Researcher: The target is a DUF3630 domain-containing protein from Colwelliaceae.

Target sequence: MTNVSKCQLTDDALVLINFNFNWHQDDIRDLATNVFSLLPEHRIIEHIVGADREYYRFKFLSEYLILHFESYSNSCWLEAEDQLENPALAIIATQLNNAIN

Starting nanobody, numbered sequentially: QVQLQESGGGLVQAGGSLRLSCAASGRTFSRYDMGWFRQAPGKEREFVATVYSPFGTLVYADFVKGRFTLSRDNAKNMVYLQMNSLKPEDTAVYYCGAARLRNSADYVGGYDYWGQGTQVTVSS

Predicted starting complex, target first:
Amino acid sequence: MTNVSKCQLTDDALVLINFNFNWHQDDIRDLATNVFSLLPEHRIIEHIVGADREYYRFKFLSEYLILHFESYSNSCWLEAEDQLENPALAIIATQLNNAIN
Amino acid sequence: QVQLQESGGGLVQAGGSLRLSCAASGRTFSRYDMGWFRQAPGKEREFVATVYSPFGTLVYADFVKGRFTLSRDNAKNMVYLQMNSLKPEDTAVYYCGAARLRNSADYVGGYDYWGQGTQVTVSS
């Protein structure tokens, strides 16, 4: 069971993630835990809380990625750290979508 | 690598308007957070506004109070600052900055690339 309600890989090489409720800053840790539970053998490298945004930098499928949260816009997305297009993104999108329903 | 060029500055009477533009070069413009800062003589560079990538979330300094509007056009690699109801204290050189922000938008040290600046002078 997951909080993820929709997941989309965009033409700009972003994985957009929607959750099934209107979340706030206090929810981010739990939401991130839920997303990461769907990505076997990930390794979280750092978690940074900024004034406007919060992100997790992590390793998955030998790739470095960043999971972003922006509470003011209720937005969550994933991108590759160093390259625009990364095959891990499509795999992540598929794994998250498979957990919906 | 991003190169930035500001334009649109000039002399304007108090209460007037100016539109600043920042032209960016580089393949990955859409991935950068884009900000405007300003610097009056003898003062430190001061945060004005930032538009975050990718959703376009806007953050403004408190002194803006709805007078300035920031927008971006990723297709044209442009950022615009519409400045209305200008005051003499808005007189400064305005700088466009680009970053993949790890800190607050208002931290000048978080920006990796800067333009040369454009002068805005507001006369009373």
């Amino acid at each position: 069971m997951t909080n993820v309600s929709k997941c989309q890989l965009t033409d700009d090489a972003l994985v957009l993630i929607n959750f099934n409720f209107n979340w706030h800053q206090d929810d981010i840790r739990d939401l991130a835990t839920n997303v990461f539970s769907l990505l076997p053998e990930h390794r979280i490298i750092e978690h940074i809380v900024g004034a406007d945004r919060e992100y997790y930098r992590f390793k998955f499928l030998s790739e470095y990625l960043i999971l972003h949260f922006e509470s003011y816009s209720n937005s969550c997305w994933l991108e590759a750290e160093d390259q625009l297009e990364n095959p891990a993104l499509a795999i992540i999108a598929t794994q998250l979508n498979n957990a919906i329903n | 690598q991003v190169q930035l060029q500001e334009s649109g500055g000039g002399l304007v009477q108090a209460g007037g308007s100016l539109r600043l533009s920042c032209a960016a070069s580089g393949r990955t413009f859409s991935r950068y957070d884009m900000g405007w800062f300003r610097q009056a003589p003898g003062k430190e560079r001061e945060f004005v506004a930032t538009v975050y990538s990718p959703f376009g979330t806007l953050v403004y300094a408190d002194f803006v109070k709805g007078r300035f509007t920031l927008s971006r056009d990723n297709a044209k690699n442009m950022v615009y600052l519409q400045m209305n109801s200008l005051k003499p204290e808005d007189t400064a050189v305005y700088y466009c900055g680009a970053a993949r922000l790890r800190n607050s938008a208002d931290y000048v040290g978080g920006y990796d690339y800067w333009g040369q600046g454009t002068q805005v002078t507001v006369s009373s």

Modeller: All structures and effects here come from computation, not experiment.

Researcher: Does P54D, in the binder's CDR2, make it stickier to the target?

Modeller: No, it is predicted to be less sticky. A rigid proline gives way to a charged side chain, but neither design settles into a reliable position, so contacts cannot explain the drop. The starting design remains the reference.

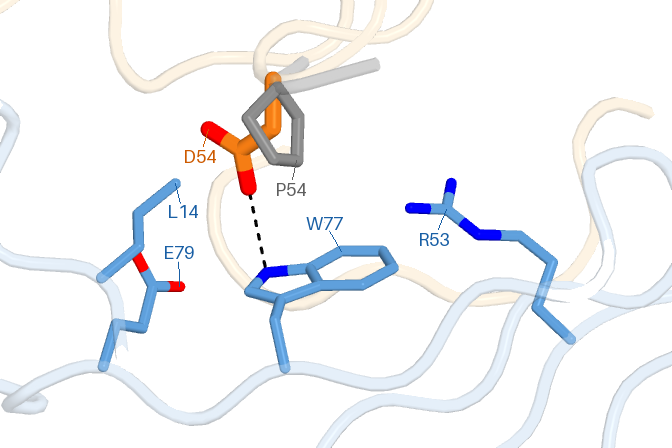
P54D near target L14, R53, W77 and E79, with the old side chain gray, the new one orange and target residues blue. Dashes in these pictures mark polar contacts in a single prediction; a bond that most other predictions lack is treated as absent in the text.

Researcher: What verdict would you give T28N in CDR1 with S104H in CDR3?

Modeller: Favourable; predicted binding goes up. A credible binding arrangement emerges, with binder N28 against target L84 and binder H104 against target G50. Either change could be responsible. This variant becomes the reference.

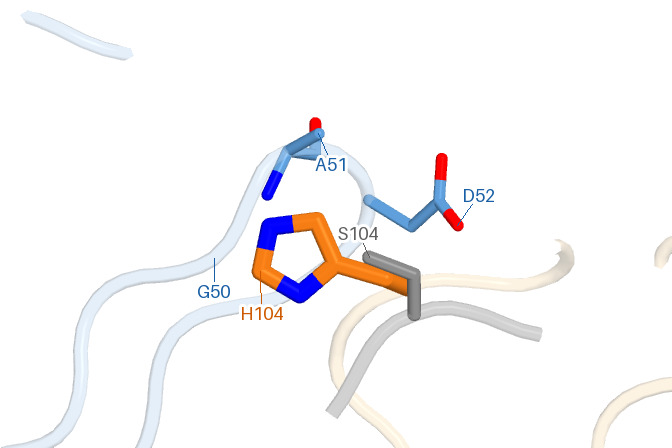
S104H beside target G50, A51 and D52.

Researcher: Say what L101F, N103Y and A105R, all in CDR3, do to the interaction.

Modeller: Nothing notable; the modelled interaction holds. Binder F101 keeps leucine's contacts with target Y55 and I66 and extends to H68, E79 and E81. However, binder Y103 lacks asparagine's backbone hydrogen bonds to target A51 and D52, and position 105 loses its bond to target D52. Gains and losses may cancel. The reference stays.

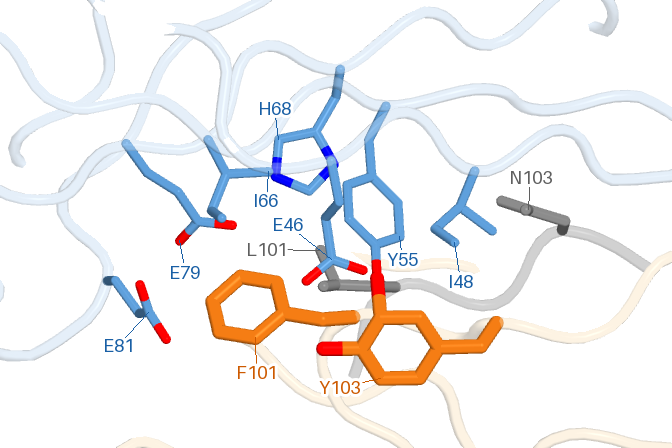
N103Y and L101F near target I48, Y55, I66 and H68, with the old binder laid onto the new pose.

Researcher: Up, down, or flat: binding after R31F in CDR1 and H104I?

Modeller: Down, by prediction, and the binder's placement becomes uncertain. In the reference, binder R31 forms a salt bridge with target E79 and rests on L84, while binder H104 meets target G50. Phenylalanine cannot make that bridge, a plausible cause, though the changes are not separated. Neither is kept.

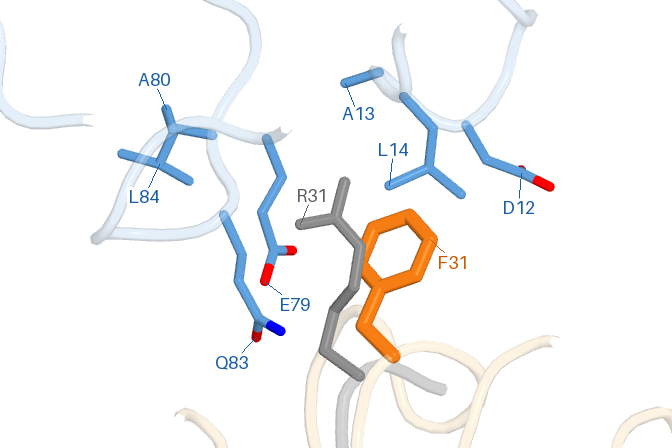
R31F near target L14, E79 and L84.

Researcher: Summarise the binding consequence of D33Y in CDR1 with N103F.

Modeller: Reduced predicted binding, with no dependable placement. Tyrosine removes the charge that binder D33 pairs with target R53. Phenylalanine might also disturb the backbone bonds from binder position 103 to target A51 and D52, as these were missing with tyrosine there. The reference stands.

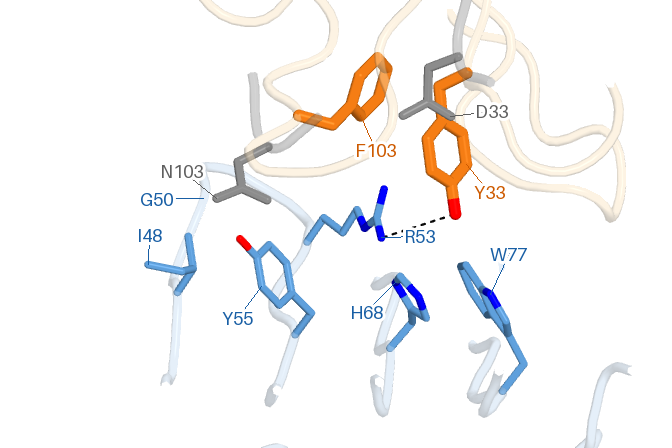
N103F and D33Y near target I48, G50, R53 and Y55.

Researcher: Does Y52R, in CDR2, make the binder stickier?

Modeller: Yes, much stickier in the prediction. Tyrosine hydrogen-bonds to target D52, whereas arginine forms a salt bridge with it. That pairing apparently outweighs the like charge of target R53, against which both side chains lie. Binder N28 and R100 also gain bonds to the backbone of target D82 and A80, respectively, although binder D33 loses its salt bridge. This is the new reference.

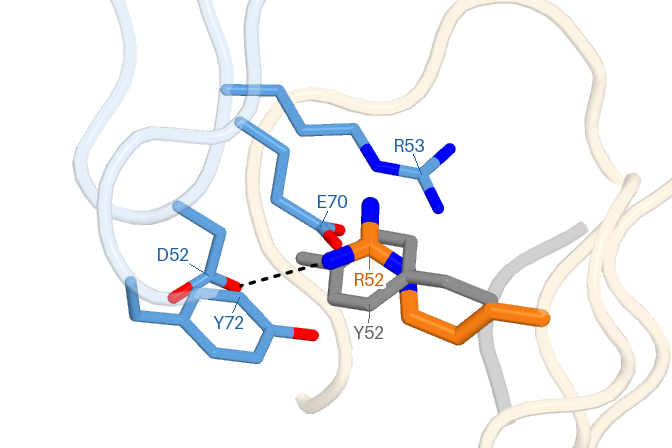
Y52R among target D52, R53, E70 and Y72.

Researcher: What is your verdict on H104G?

Modeller: Neutral; computed binding is flat. The histidine's contacts with target G50 and A51 disappear, as do backbone bonds from binder N103 and A105 to target D52. New salt bridges may compensate, including binder R27 to target D82 and binder R52 to target E70. The histidine seems dispensable, but the reference is unchanged.

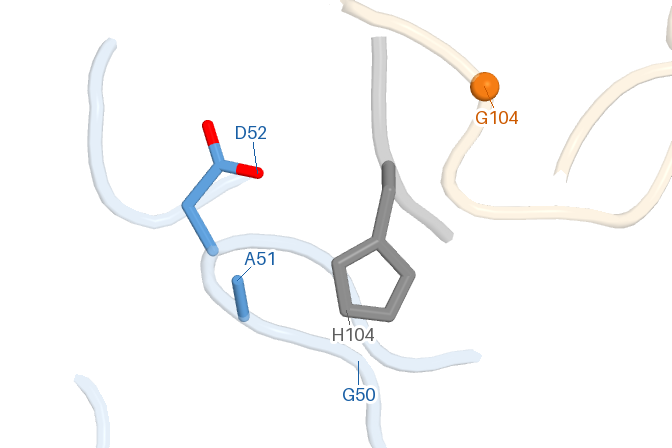
H104G beside target G50, A51 and D52.

Researcher: What do S53A in CDR2, L101Y and N103M do to the interaction?

Modeller: They are predicted to tighten it. Binder A53 retains serine's backbone bond to target R53, and binder Y101 adds target H68 to the Y55 and I66 contacts. Binder M103 keeps the backbone bond to target D52 while spreading from G50 onto I48, V49, R53, E54 and Y55. A flexible, nonpolar chain may fit this stretch well, though no change can be credited alone. All are carried forward.

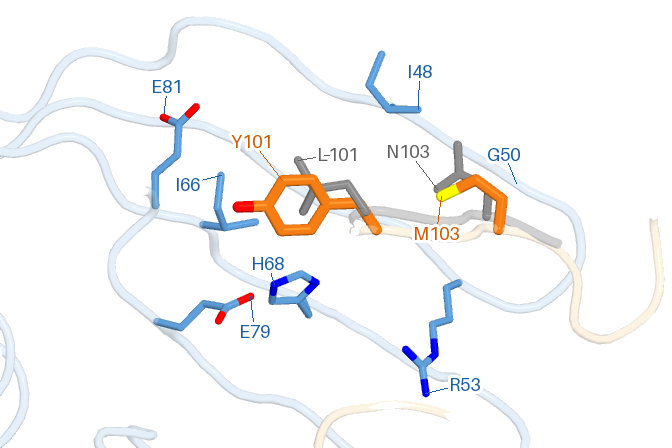
N103M and L101Y near target I48, G50, R53, I66 and H68.

Researcher: Which way does binding go after F55N in CDR2 and R100D in CDR3?

Modeller: Far down in the prediction, and the binder repositions. Binder F55 covers target L16 and W77; asparagine instead hydrogen-bonds to E70, S73 and S75. Binder R100 pairs with target E79 and bonds to the backbone of A80 and E81, whereas aspartate finds no lasting partner. Both lost hydrophobic contact and reversed charge probably hurt. The reference stays.

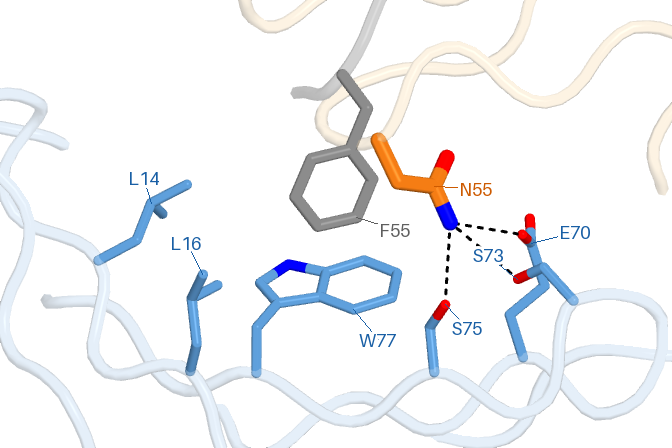
F55N near target L16, E70, S73, S75 and W77.

Researcher: Summarise the consequence of R102N, in CDR3.

Modeller: Enhanced predicted binding. The arginine only grazes target R53, and the asparagine only grazes D52 and R53, so contacts explain little. Removing a positive charge near target R53 could help. This becomes the reference.

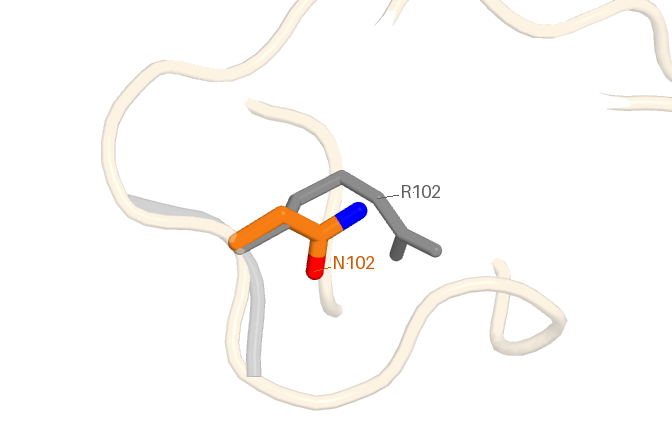
R102N, with no target residue close enough to be drawn.

Researcher: Does P54V make the binder stickier?

Modeller: No, it is predicted to be far less sticky. Valine touches target L14 and W77 just as proline does, but binder A53 and M103 lose their backbone bonds to target R53 and D52, respectively. Proline's ring probably holds CDR2 in a useful shape, which would also fit the P54D result. Proline stays.

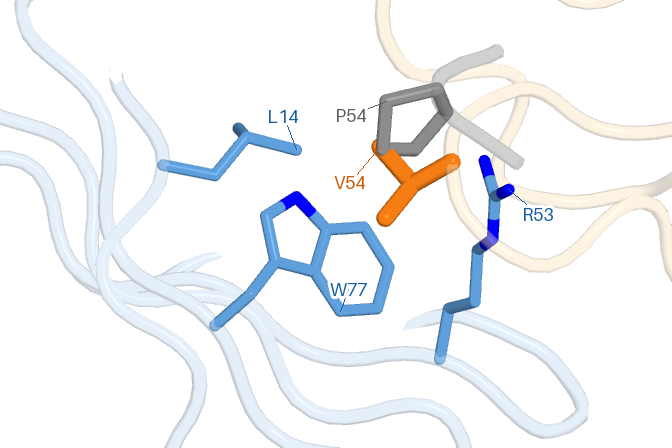
P54V beside target L14, R53 and W77.

Researcher: What verdict would you give A53S with the CDR3 changes N102M and Y111V?

Modeller: Strongly unfavourable; predicted binding falls. Little changes directly: binder position 53 keeps its backbone bond to target R53, position 102 remains marginal, and position 111 has no consistent target contact either way. Yet binder M103 loses its backbone bonds to target A51 and D52, suggesting an indirect effect on loop shape. None is kept.

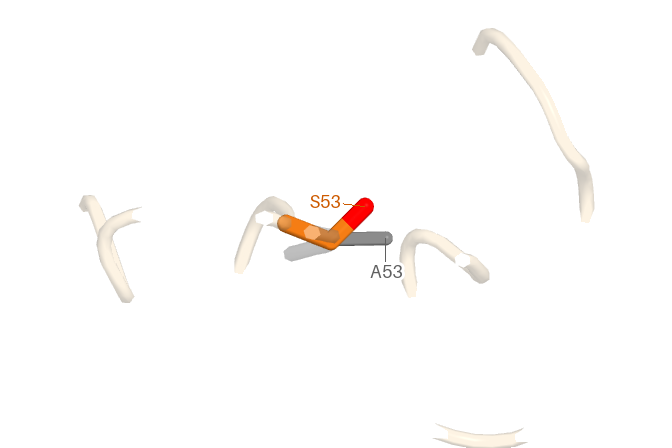
A53S, with no target residue near enough to be drawn.

Researcher: Say what R31Y, A53R and Y101L do to the interaction.

Modeller: They loosen it greatly in the model. Binder R31 bonds to the backbone of target D12 and A13, lies against L14 and L84, and pairs with E79; tyrosine engages only Q83. The binder's new R53 bridges to target E79, but binder R100 loses that bridge. Leucine at binder position 101 gives up target H68. Losing the binder's R31 network is a likely contributor. The reference holds.

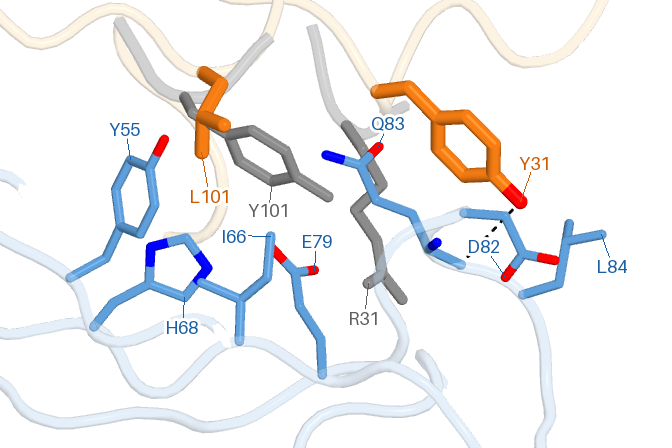
R31Y and Y101L near target Y55, I66, H68, E79 and Q83.

Researcher: Up, down, or flat after D33E and R100E?

Modeller: Sharply down, as computed. Binder E33 forms a salt bridge with target R53, which aspartate only brushes. But binder E100 loses arginine's hold on target E79, A80 and E81. As with R100D, an acid facing this acidic patch is probably repelled. Neither change is retained.

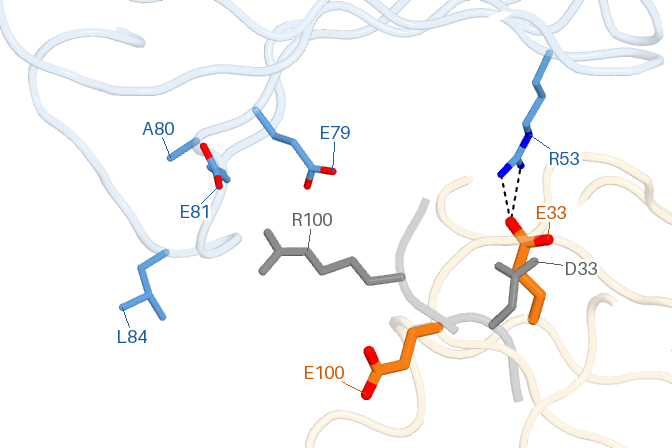
R100E and D33E near target R53, E79, A80 and E81.

Researcher: Summarise the consequence of R27K in CDR1 with R31Y and P54Q.

Modeller: Greatly reduced predicted binding, with no trustworthy placement. Lysine could in principle preserve the bridge from binder R27 to target D82. The other changes remove the binder's R31 network and the proline against target L14 and W77, so this says little about lysine itself. The reference stays.

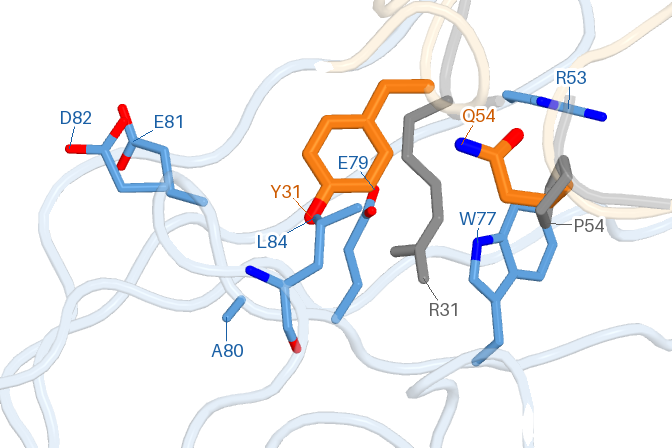
R31Y and P54Q near target W77, E79 and L84, with the variant laid onto the earlier design's pose.

Researcher: Do R31N, R52N and F55I make the binder stickier?

Modeller: No, far less sticky by prediction, and it sits differently. Binder N31 merely skims target Q83. Binder N52 hydrogen-bonds to target E70 but lacks the salt bridge to D52. Binder I55 keeps target W77 while trading L16 for S75. Shorter side chains seem unable to reproduce the original contacts, though the blame cannot be divided. All are dropped.

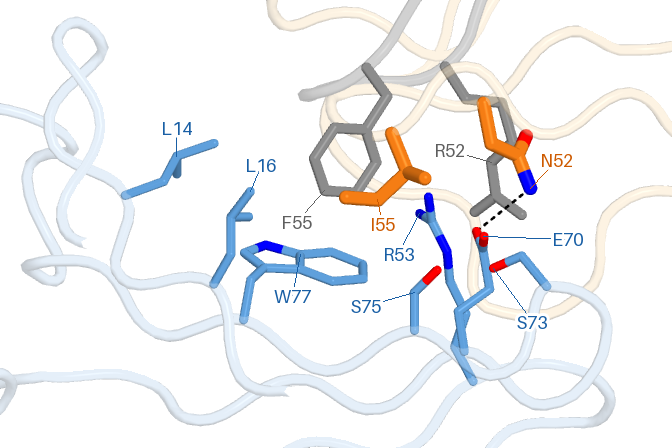
F55I and R52N near target L16, R53, E70, S75 and W77.

Researcher: What is your verdict on R31K alone?

Modeller: Strongly unfavourable; predicted binding drops. Lysine keeps the salt bridge to target E79 but loses the backbone bonds to D12 and A13 and the contacts with L14 and L84. Charge alone appears insufficient: arginine's flat guanidinium group can donate hydrogen bonds in several directions while lying against nonpolar neighbours. Arginine stays.

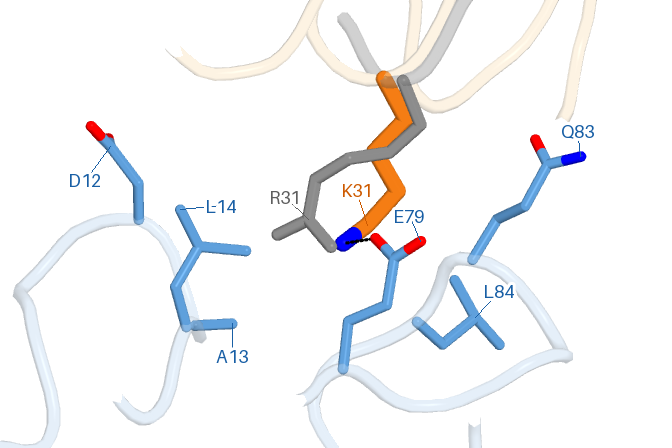
R31K among target D12, A13, L14, E79 and L84.

Researcher: What do D33S and H104G do to the interaction?

Modeller: They tighten it, according to the prediction. Serine, like aspartate, hardly reaches target R53, while glycine gives up histidine's contact with target A51 and only skirts A51 and D52. These contacts do not explain the gain. H104G alone was neutral, which hints at D33S, but that was in a different background. Both are kept.

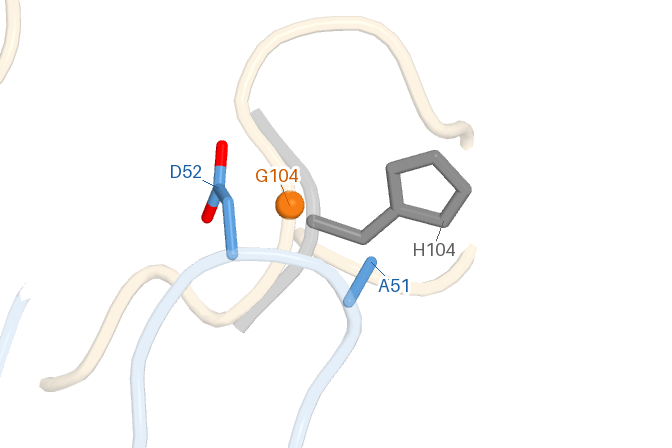
H104G beside target A51 and D52.

Researcher: Which design is best overall?

Modeller: That last variant, with a confidently modelled interface and far better predicted binding than the start. It carries T28N, D33S, Y52R, S53A, L101Y, R102N, N103M and S104G.

Final sequence: QVQLQESGGGLVQAGGSLRLSCAASGRNFSRYSMGWFRQAPGKEREFVATVRAPFGTLVYADFVKGRFTLSRDNAKNMVYLQMNSLKPEDTAVYYCGAARYNMGADYVGGYDYWGQGTQVTVSS

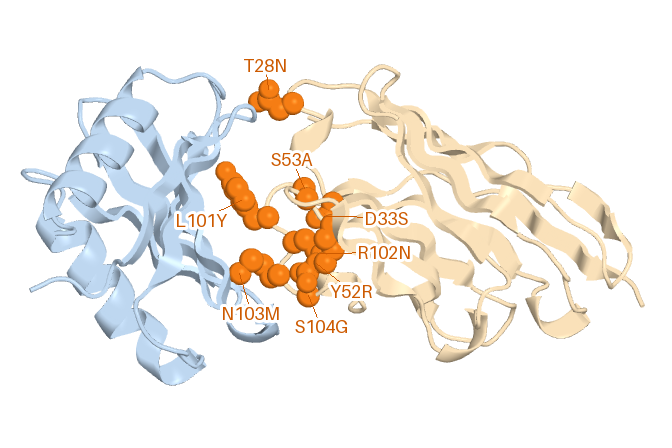
The whole final complex, with the target pale blue, the binder pale orange and side chains that differ from the start as orange spheres.

Researcher: What does this target want from a binder?

Modeller: The predictions favour arginines facing its acidic residues. Binder R31 and R100 pair with target E79 and bond to the target backbone, while binder R52 pairs with target D52 and E70. The single changes give the clearest support to arginine at binder positions 31 and 52. Binder R27 and N28 add a hold on target D82.

They also favour well-fitted nonpolar contacts: binder P54 against target L14 and W77, aromatic F55 against target L16 and W77, and Y101 against target Y55, I66 and H68. Flexible binder M103 lies along the target from I48 to Y55, bonding backbone to backbone with A51 and D52, and binder A53 bonds through its backbone to target R53. At the margins, the binder fares well with uncharged S33, N102 and G104.

The predictions argue against replacing binder R31, even with lysine, or binder P54, even with another nonpolar residue. Acids at binder position 100 and smaller side chains at 55 also look costly, although those appear only alongside other changes. Finally, avoid chasing a salt bridge from binder position 33 to target R53: it appears in several variants with much weaker predicted binding, and the best design does without it.